Substitutions in a minibinder against a DUF4440 domain-containing protein

The target is a DUF4440 domain-containing protein from Actinomycetes.

Target sequence: MKMLDTLTEVLDAWKSAVDAHDPERVAEQFTEDAIFQGLHPYSVGRDGVAAYYGSQPRGMTADYRIVETRRLAEDVLLGHADVDFGFTDRPTLPVHLSVVVRRDGDRWLIAHYQVSRL

Starting binder sequence: QFGFDYLAMSDKSLKLLVKSERKQNARRKLSPEAKKVFAQIEKEEAKLPGASPEEKKKIKEKLSDLFNEYYSYFPQ

Co-folded model of the target and the binder:
Amino acid sequence: MKMLDTLTEVLDAWKSAVDAHDPERVAEQFTEDAIFQGLHPYSVGRDGVAAYYGSQPRGMTADYRIVETRRLAEDVLLGHADVDFGFTDRPTLPVHLSVVVRRDGDRWLIAHYQVSRL
Amino acid sequence: QFGFDYLAMSDKSLKLLVKSERKQNARRKLSPEAKKVFAQIEKEEAKLPGASPEEKKKIKEKLSDLFNEYYSYFPQ
Repeated sequence: MKMLDTLTEVLDAWKSAVDAHDPERVAEQFTEDAIFQGLHPYSVGRDGVAAYYGSQPRGMTADYRIVETRRLAEDVLLGHADVDFGFTDRPTLPVHLSVVVRRDGDRWLIAHYQVSRL
Repeated sequence: QFGFDYLAMSDKSLKLLVKSERKQNARRKLSPEAKKVFAQIEKEEAKLPGASPEEKKKIKEKLSDLFNEYYSYFPQ
């Protein structure tokens, strides 16, 4: 199993849920104890993730490109990505995204999500 | 576009936000000021069930002010 394939699978599921404006499904890509830091404020757990994405405008999309990967442990990966958040009524918002994904049973889930502006 | 648009948030999303913050606050060391404001947030959020659309607008306007004040007490 390759790191890039694993990170791509996780981020594709995240992107799919973001693009569908399905905040509960976005939250399902995170661990129960995930630390989530969008631009502000940070939260811990799935409820905060769902609240954040539920607060975003309908039609928001995420387009990502993984630019760095690291294996931190056998079941822990780090991905660093460029992300463009697209909107129907405002300019694209480019950000940096760092994620740590952890194997949780048969799935890989986001345990830490950190966004910063360029 | 950076954080929460409290006025545009659904009741469900606001309820989830308050629930998430309450859980985290059990582990945080909030300033006395942040604690007072969070109590006001909880009280205001509790008014949403059964409120008219006009009442909900006013409630969410107040929640927006309260959340902005609440987070202003967090370390930068």

All structures and binding outcomes described here are computed, and none has been measured.

Step 1. The starting binder, our first reference, receives Q24D and R28T. Its Q24, in helix 1, lies against target S43 and V44 and hydrogen bonds to the V44 backbone, while its loop residue R28 grazes target Y42. The result is a predicted loss, and both substitutions are dropped. The variant cannot be placed reliably on the target, so contacts cannot tell us which is responsible.

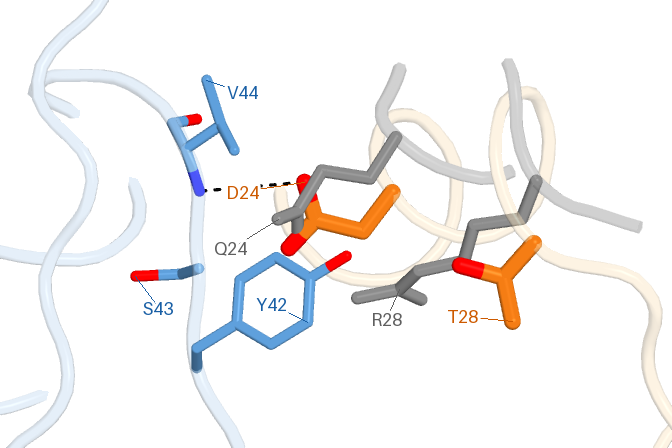
Q24D and R28T near target Y42, S43 and V44, with old side chains gray, new ones orange and target residues blue. Here and below, any dashes link polar atoms that lie close in one sampled model; the discussion ignores those that don't recur across predictions.

Step 2. F4L is paired with Q24L. Binder F4, in the N-terminal loop, rests on target A51 and Y52, and binder Q24 bonds to the target's V44 backbone. Predicted binding is essentially unchanged, and the reference stays. Binder L4 keeps target Y52, while L24 covers target Y42, S43 and V44 without the hydrogen bond. Added packing may offset what is lost.

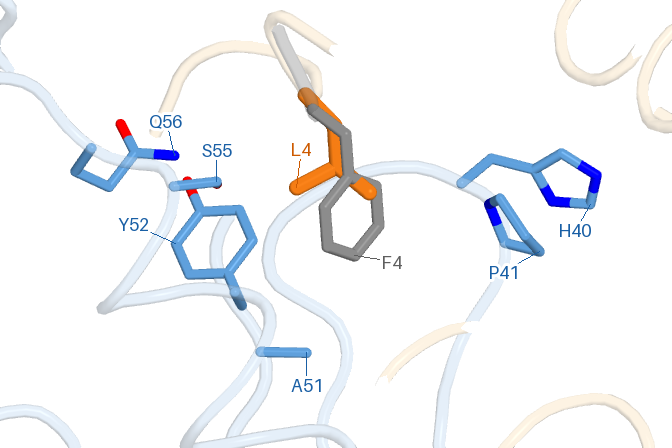
F4L near target A51, Y52 and S55.

Step 3. F2L shrinks a binder loop residue that touches target L39 and R117. The modelled interface holds level, so the substitution is not kept. Leucine meets target L39, F85, F87 and L93, apparently trading one set of nonpolar contacts for a comparable one.

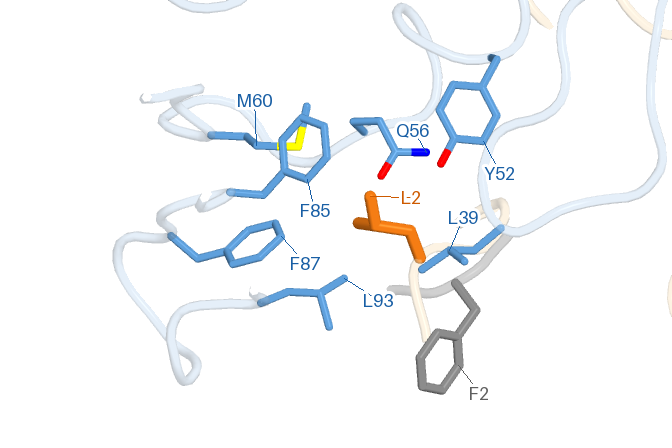
F2L near target L39, F85, F87 and L93.

Step 4. F2D and G3I replace the binder's ring on target L39 and R117 and a glycine whose backbone bonds to target Q56. This is a better predicted binder and becomes the reference. The pose shifts: binder I3 settles on target L39, F87 and L93, and the D2 backbone bonds to target R90. Binder D5 gains a backbone-to-backbone bond with target S55, while binder K19 loses its salt bridge to target D47. Covering the hydrophobic patch with isoleucine plausibly helps, but neither substitution is isolated.

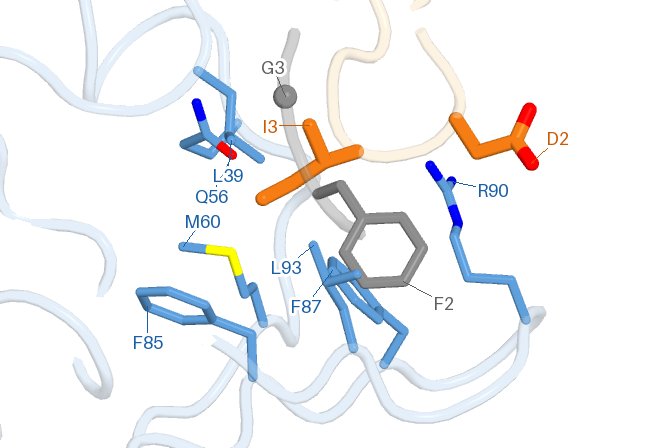
G3I and F2D near target L39, F87, R90 and L93, with the old binder laid onto the new pose.

Step 5. I3M puts a flexible chain where binder isoleucine meets target L39, F87 and L93. The modelled interface deteriorates sharply, and I3 stays. Methionine reaches the same residues plus target Q56, but binder D2 loses its bond to target R90, and binder F4 leaves target L39 and Q56. Although some helix 1 contacts return, the stiffer, branched isoleucine may be needed to seat the loop.

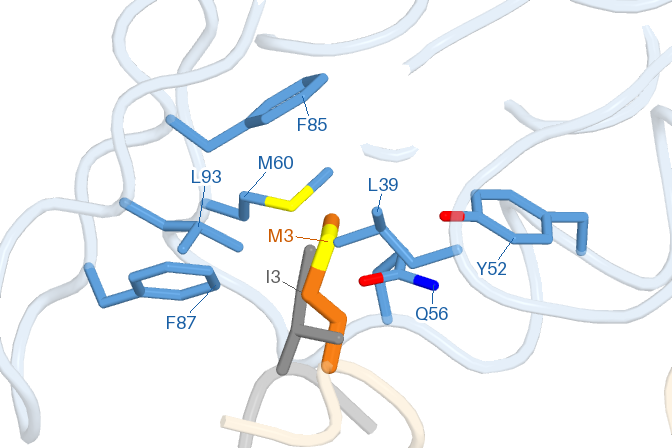
I3M near target L39, Q56, F87 and L93.

Step 6. R28S and F74Y alter binder loop residues that both lean on target P41, with R28 also bonding to the target's Y42 backbone. A large predicted loss follows, and neither is kept. No dependable pose emerges. Serine is probably too short to replace arginine, though the tyrosine may also contribute.

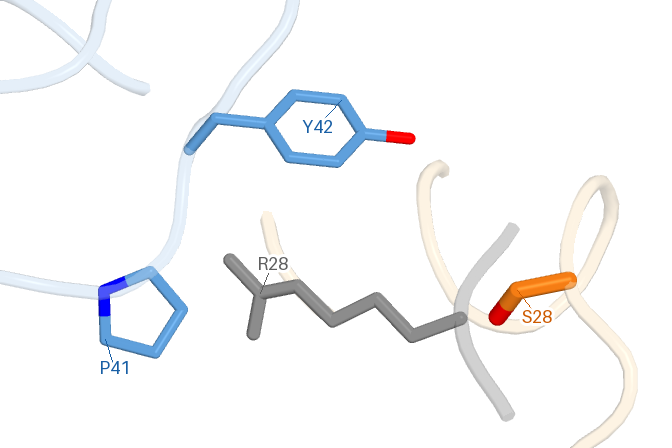
R28S near target P41 and Y42.

Step 7. Q24W puts an indole where binder glutamine touches target S43 and bonds to the V44 backbone. It is predicted to diminish binding greatly and is set aside. The variant's placement is uncertain, but tryptophan may simply be too bulky to lie against this target loop.

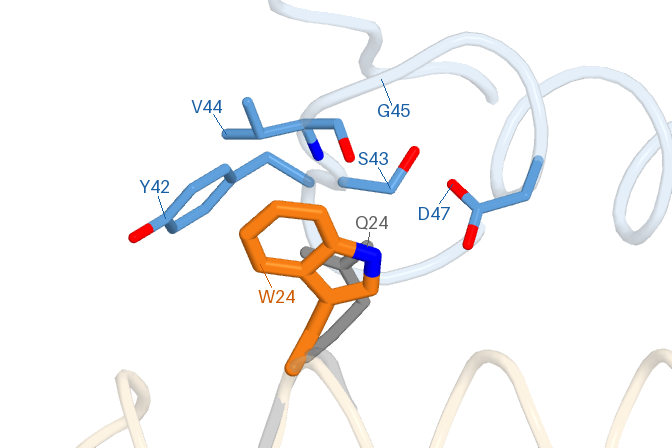
Q24W near target S43, V44 and G45, with the variant laid onto the earlier design's pose.

Step 8. L16W enlarges a binder helix 1 residue that only brushes target A51. The variant is a poorer predicted binder, so leucine remains. Tryptophan spreads over target E24, D47 and A50, yet binder I3 loses target L93 and binder D5 loses target P57. Covering acidic groups with a large ring may be costly, and it may also nudge the loop away.

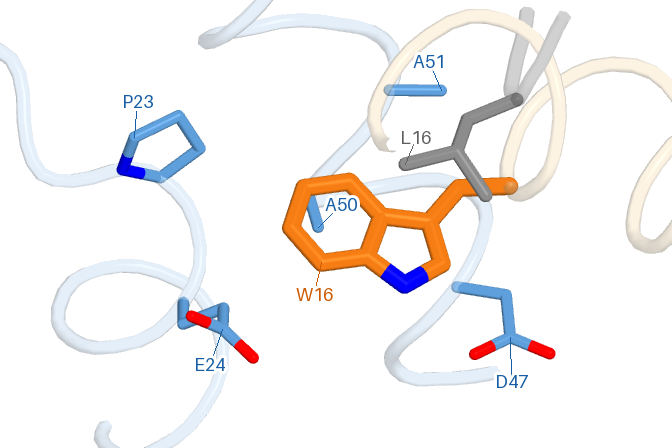
L16W near target E24, D47 and A50.

Step 9. A8G removes a methyl group from a binder loop residue with no lasting target contact. It is predicted to boost binding and joins the reference. Glycine makes no lasting contact either, so contacts do not explain the gain. Its backbone freedom might let the loop fit more comfortably.

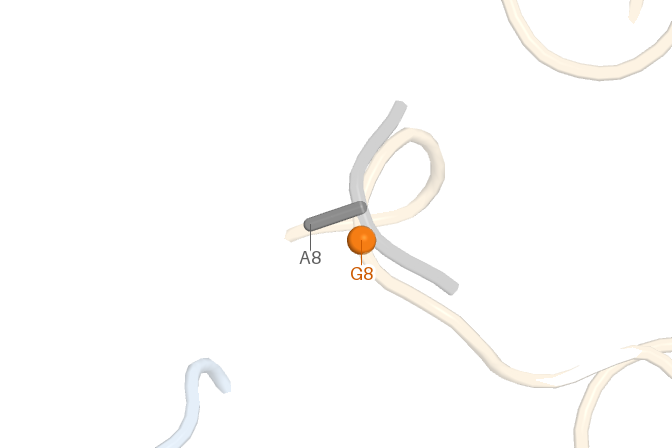
A8G, with no target residue close enough to be drawn.

Step 10. F4I replaces the binder ring now nestled among target L39, H40, Y52, S55 and Q56. The modelled interface deteriorates, and F4 is retained. Isoleucine reaches only H40 and S55 of that group. Nearby bonds rearrange, with those from binder D5 to target S55 and binder Y6 to target H40 disappearing. In this pose the ring seems to fill the site and position its neighbours.

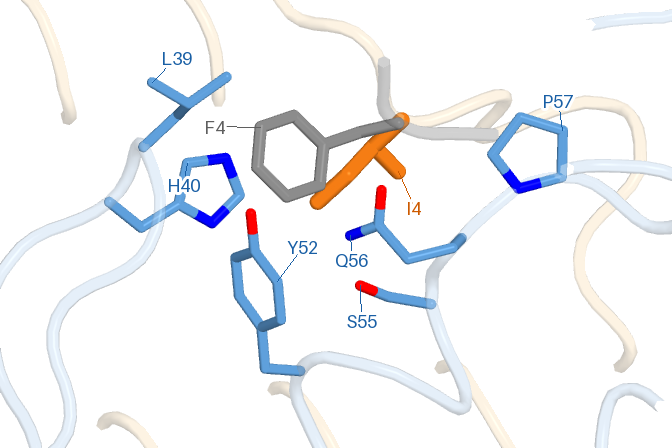
F4I near target L39, H40, Y52 and S55.

Step 11. Y6Q comes with L16M. Binder Y6 touches target H40 and S55 and hydrogen bonds to H40, while binder L16 sits on target A50 and A51. The predicted loss is large, and the reference stands. Binder Q6 disengages, M16 only skims the target, and the backbone bonds from binder D2 and D5 vanish. Either substitution could be loosening the fit.

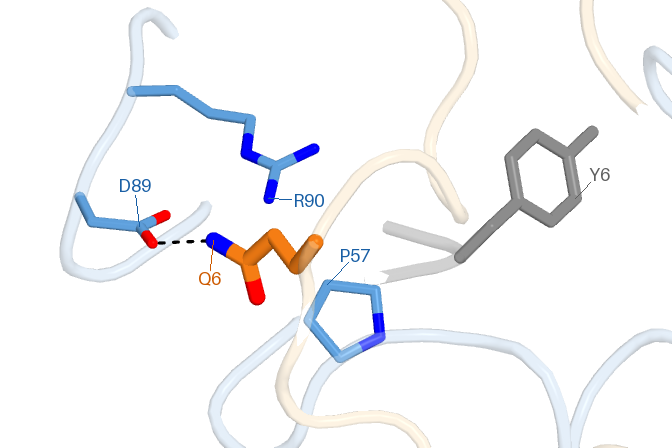
Y6Q near target P57, D89 and R90, with the old binder laid onto the new pose.

Step 12. F4V and K23A remove the binder's ring among target L39, H40, Y52, S55 and Q56, and its helix 1 salt bridge to target D47. This much poorer predicted binder is discarded. Valine touches only target S55, and alanine has no stable partner. Lost packing and lost charge pairing probably both matter, in unknown shares.

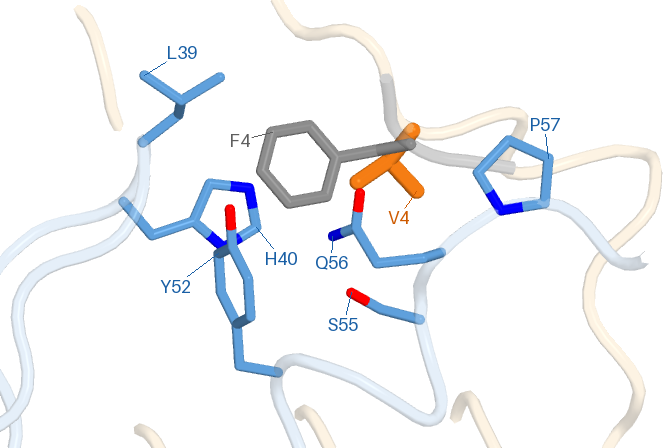
F4V near target H40, Y52 and S55.

Step 13. I3T is combined with D5E. Binder I3 contacts target L39, Q56, F87 and L93, and binder D5 touches target P57 and bonds backbone to backbone with S55. Together they are predicted to diminish binding steeply, and neither carries forward. Threonine bonds to target Q56 but gives up L93. Glutamate keeps the aspartate's contacts but approaches the like-charged target D89. Poorer hydrophobic cover and repulsion are both plausible causes.

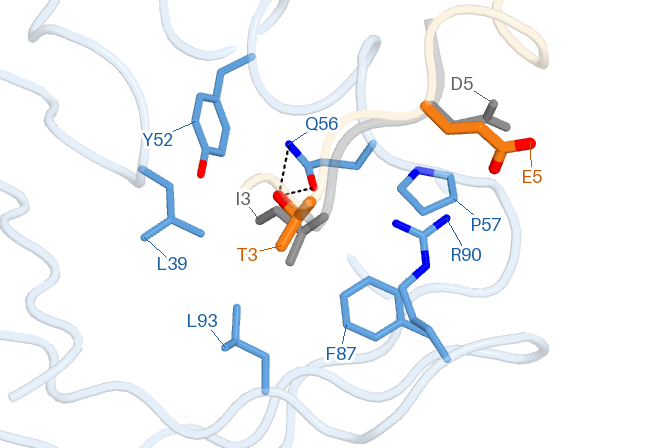
I3T and D5E near target L39, Q56, P57 and F87.

Step 14. I3R introduces a charge where the binder meets target L39, Q56, F87 and L93. The modelled interface deteriorates severely, leaving the reference unchanged. Arginine finds no steady contact, and binder D2 and Y6 lose their hydrogen bonds. The binder's K19 regains target D47, which apparently cannot compensate for vacating the hydrophobic patch.

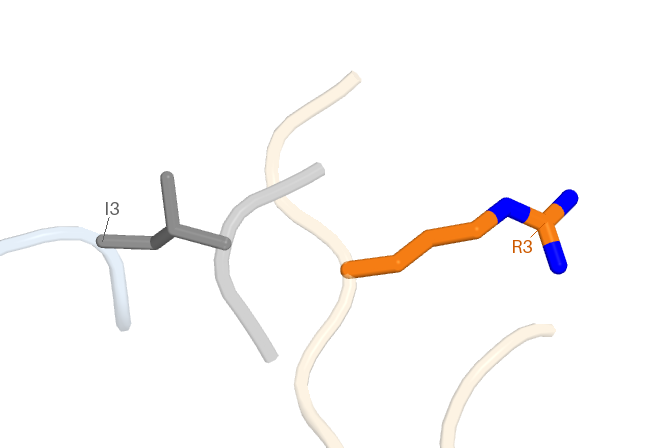
I3R, with the old binder laid onto the new pose and no target residue close enough to be drawn.

Step 15. Q24N shortens the binder amide that touches target S43 and bonds to the V44 backbone. The modelled interface improves, making this the reference. Asparagine preserves those contacts, and binder K23 now also bonds to the target's V44 backbone. The shorter side chain may let the helix sit more snugly, consistent with the predicted loss for tryptophan.

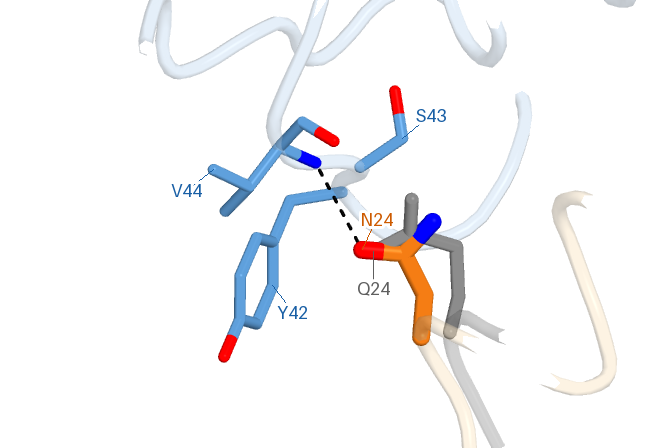
Q24N near target Y42, S43 and V44.

Step 16. Y71F removes the hydroxyl from a binder helix 3 residue that lies on target H40 and P41 and hydrogen bonds to H40. Predicted binding is about the same, and tyrosine stays. Phenylalanine keeps the packing without the bond, and binder R28 loses its bond to the target's P41 backbone. The hydroxyl seems to add little.

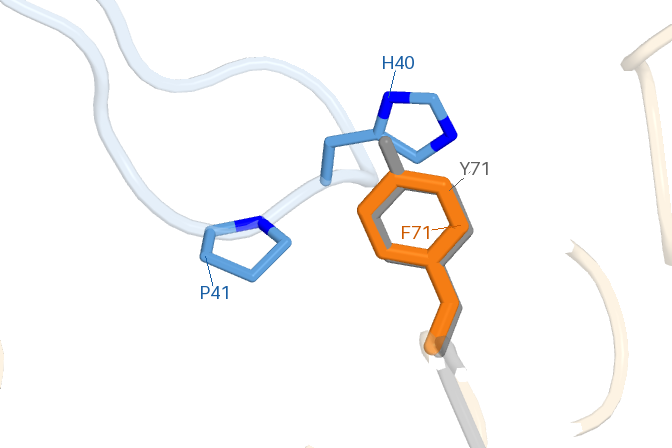
Y71F near target H40 and P41.

Step 17. R28W replaces the binder arginine that lies along target P41 and Y42 and bonds to their backbones. It brings a large predicted loss and is rejected. Tryptophan still touches both and bonds to Y42, so contacts explain little, especially as the P41 bond seemed dispensable in step 16. Arginine's flexible reach and positive charge may suit this backbone better.

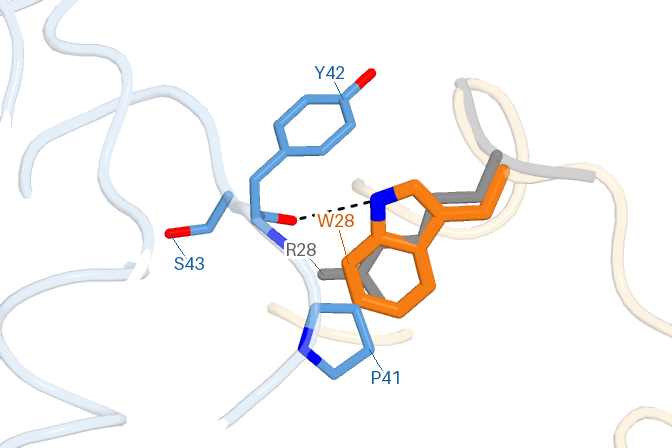
R28W near target P41, Y42 and S43.

Step 18. Y6S and L17I change the binder tyrosine that touches and bonds to target H40, and a helix 1 leucine on target A51. The pair makes a poorer predicted binder and is not kept. Isoleucine retains A51, but serine loses contact, the pose shifts, and binder I3 leaves target L39 and Q56. The missing tyrosine is a likely cause, though it is never replaced alone.

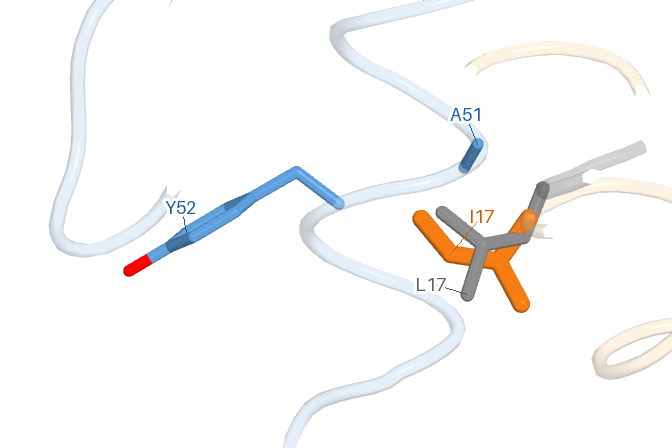
L17I near target A51 and Y52.

The best design is the reference from step 15, a far better predicted binder than the start, with a confidently modelled interface. It carries F2D, G3I, A8G and Q24N.

Final binder sequence: QDIFDYLGMSDKSLKLLVKSERKNNARRKLSPEAKKVFAQIEKEEAKLPGASPEEKKKIKEKLSDLFNEYYSYFPQ

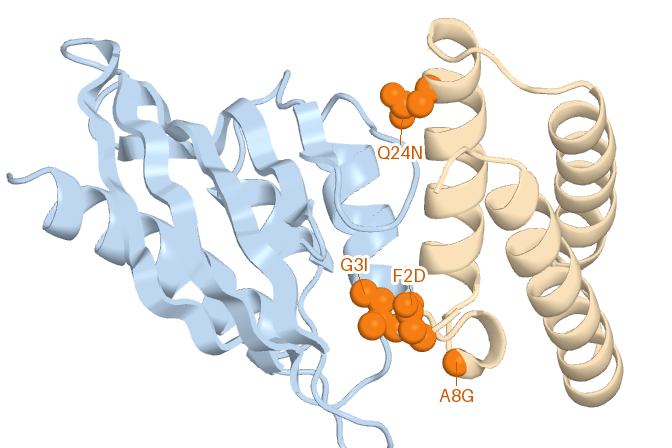
The final complex, with the target pale blue, the binder pale orange and side chains that differ from the start as orange spheres.

The predictions favor a closely fitted N-terminal binder loop. Isoleucine suits position 3, against target L39 and F87, and phenylalanine suits position 4, among target L39, H40, Y52, S55 and Q56. Around them, the backbones of binder D2 and D5 bond to target R90 and S55, and binder Y6 engages target H40. Glycine is preferred to alanine at position 8, despite making no lasting contact.

Further along the binder, the predictions favor a short neutral amide at 24, bonding to the target's V44 backbone, and arginine at 28, along target P41 and Y42. The best design also pairs binder K12 and K23 with target E24 and D47, lays binder L16 and L17 on target A51, and sets aromatic rings at 71 and 74 against target P41. Tyrosine and phenylalanine serve about equally at 71.

The predictions disfavor methionine or arginine at binder position 3, β-branched residues at 4, and tryptophan at 16, 24 or 28. Paired substitutions also suggest, less firmly, avoiding threonine at 3, glutamate at 5, aspartate at 24, small residues at 28, and the removal of binder Y6 or K23.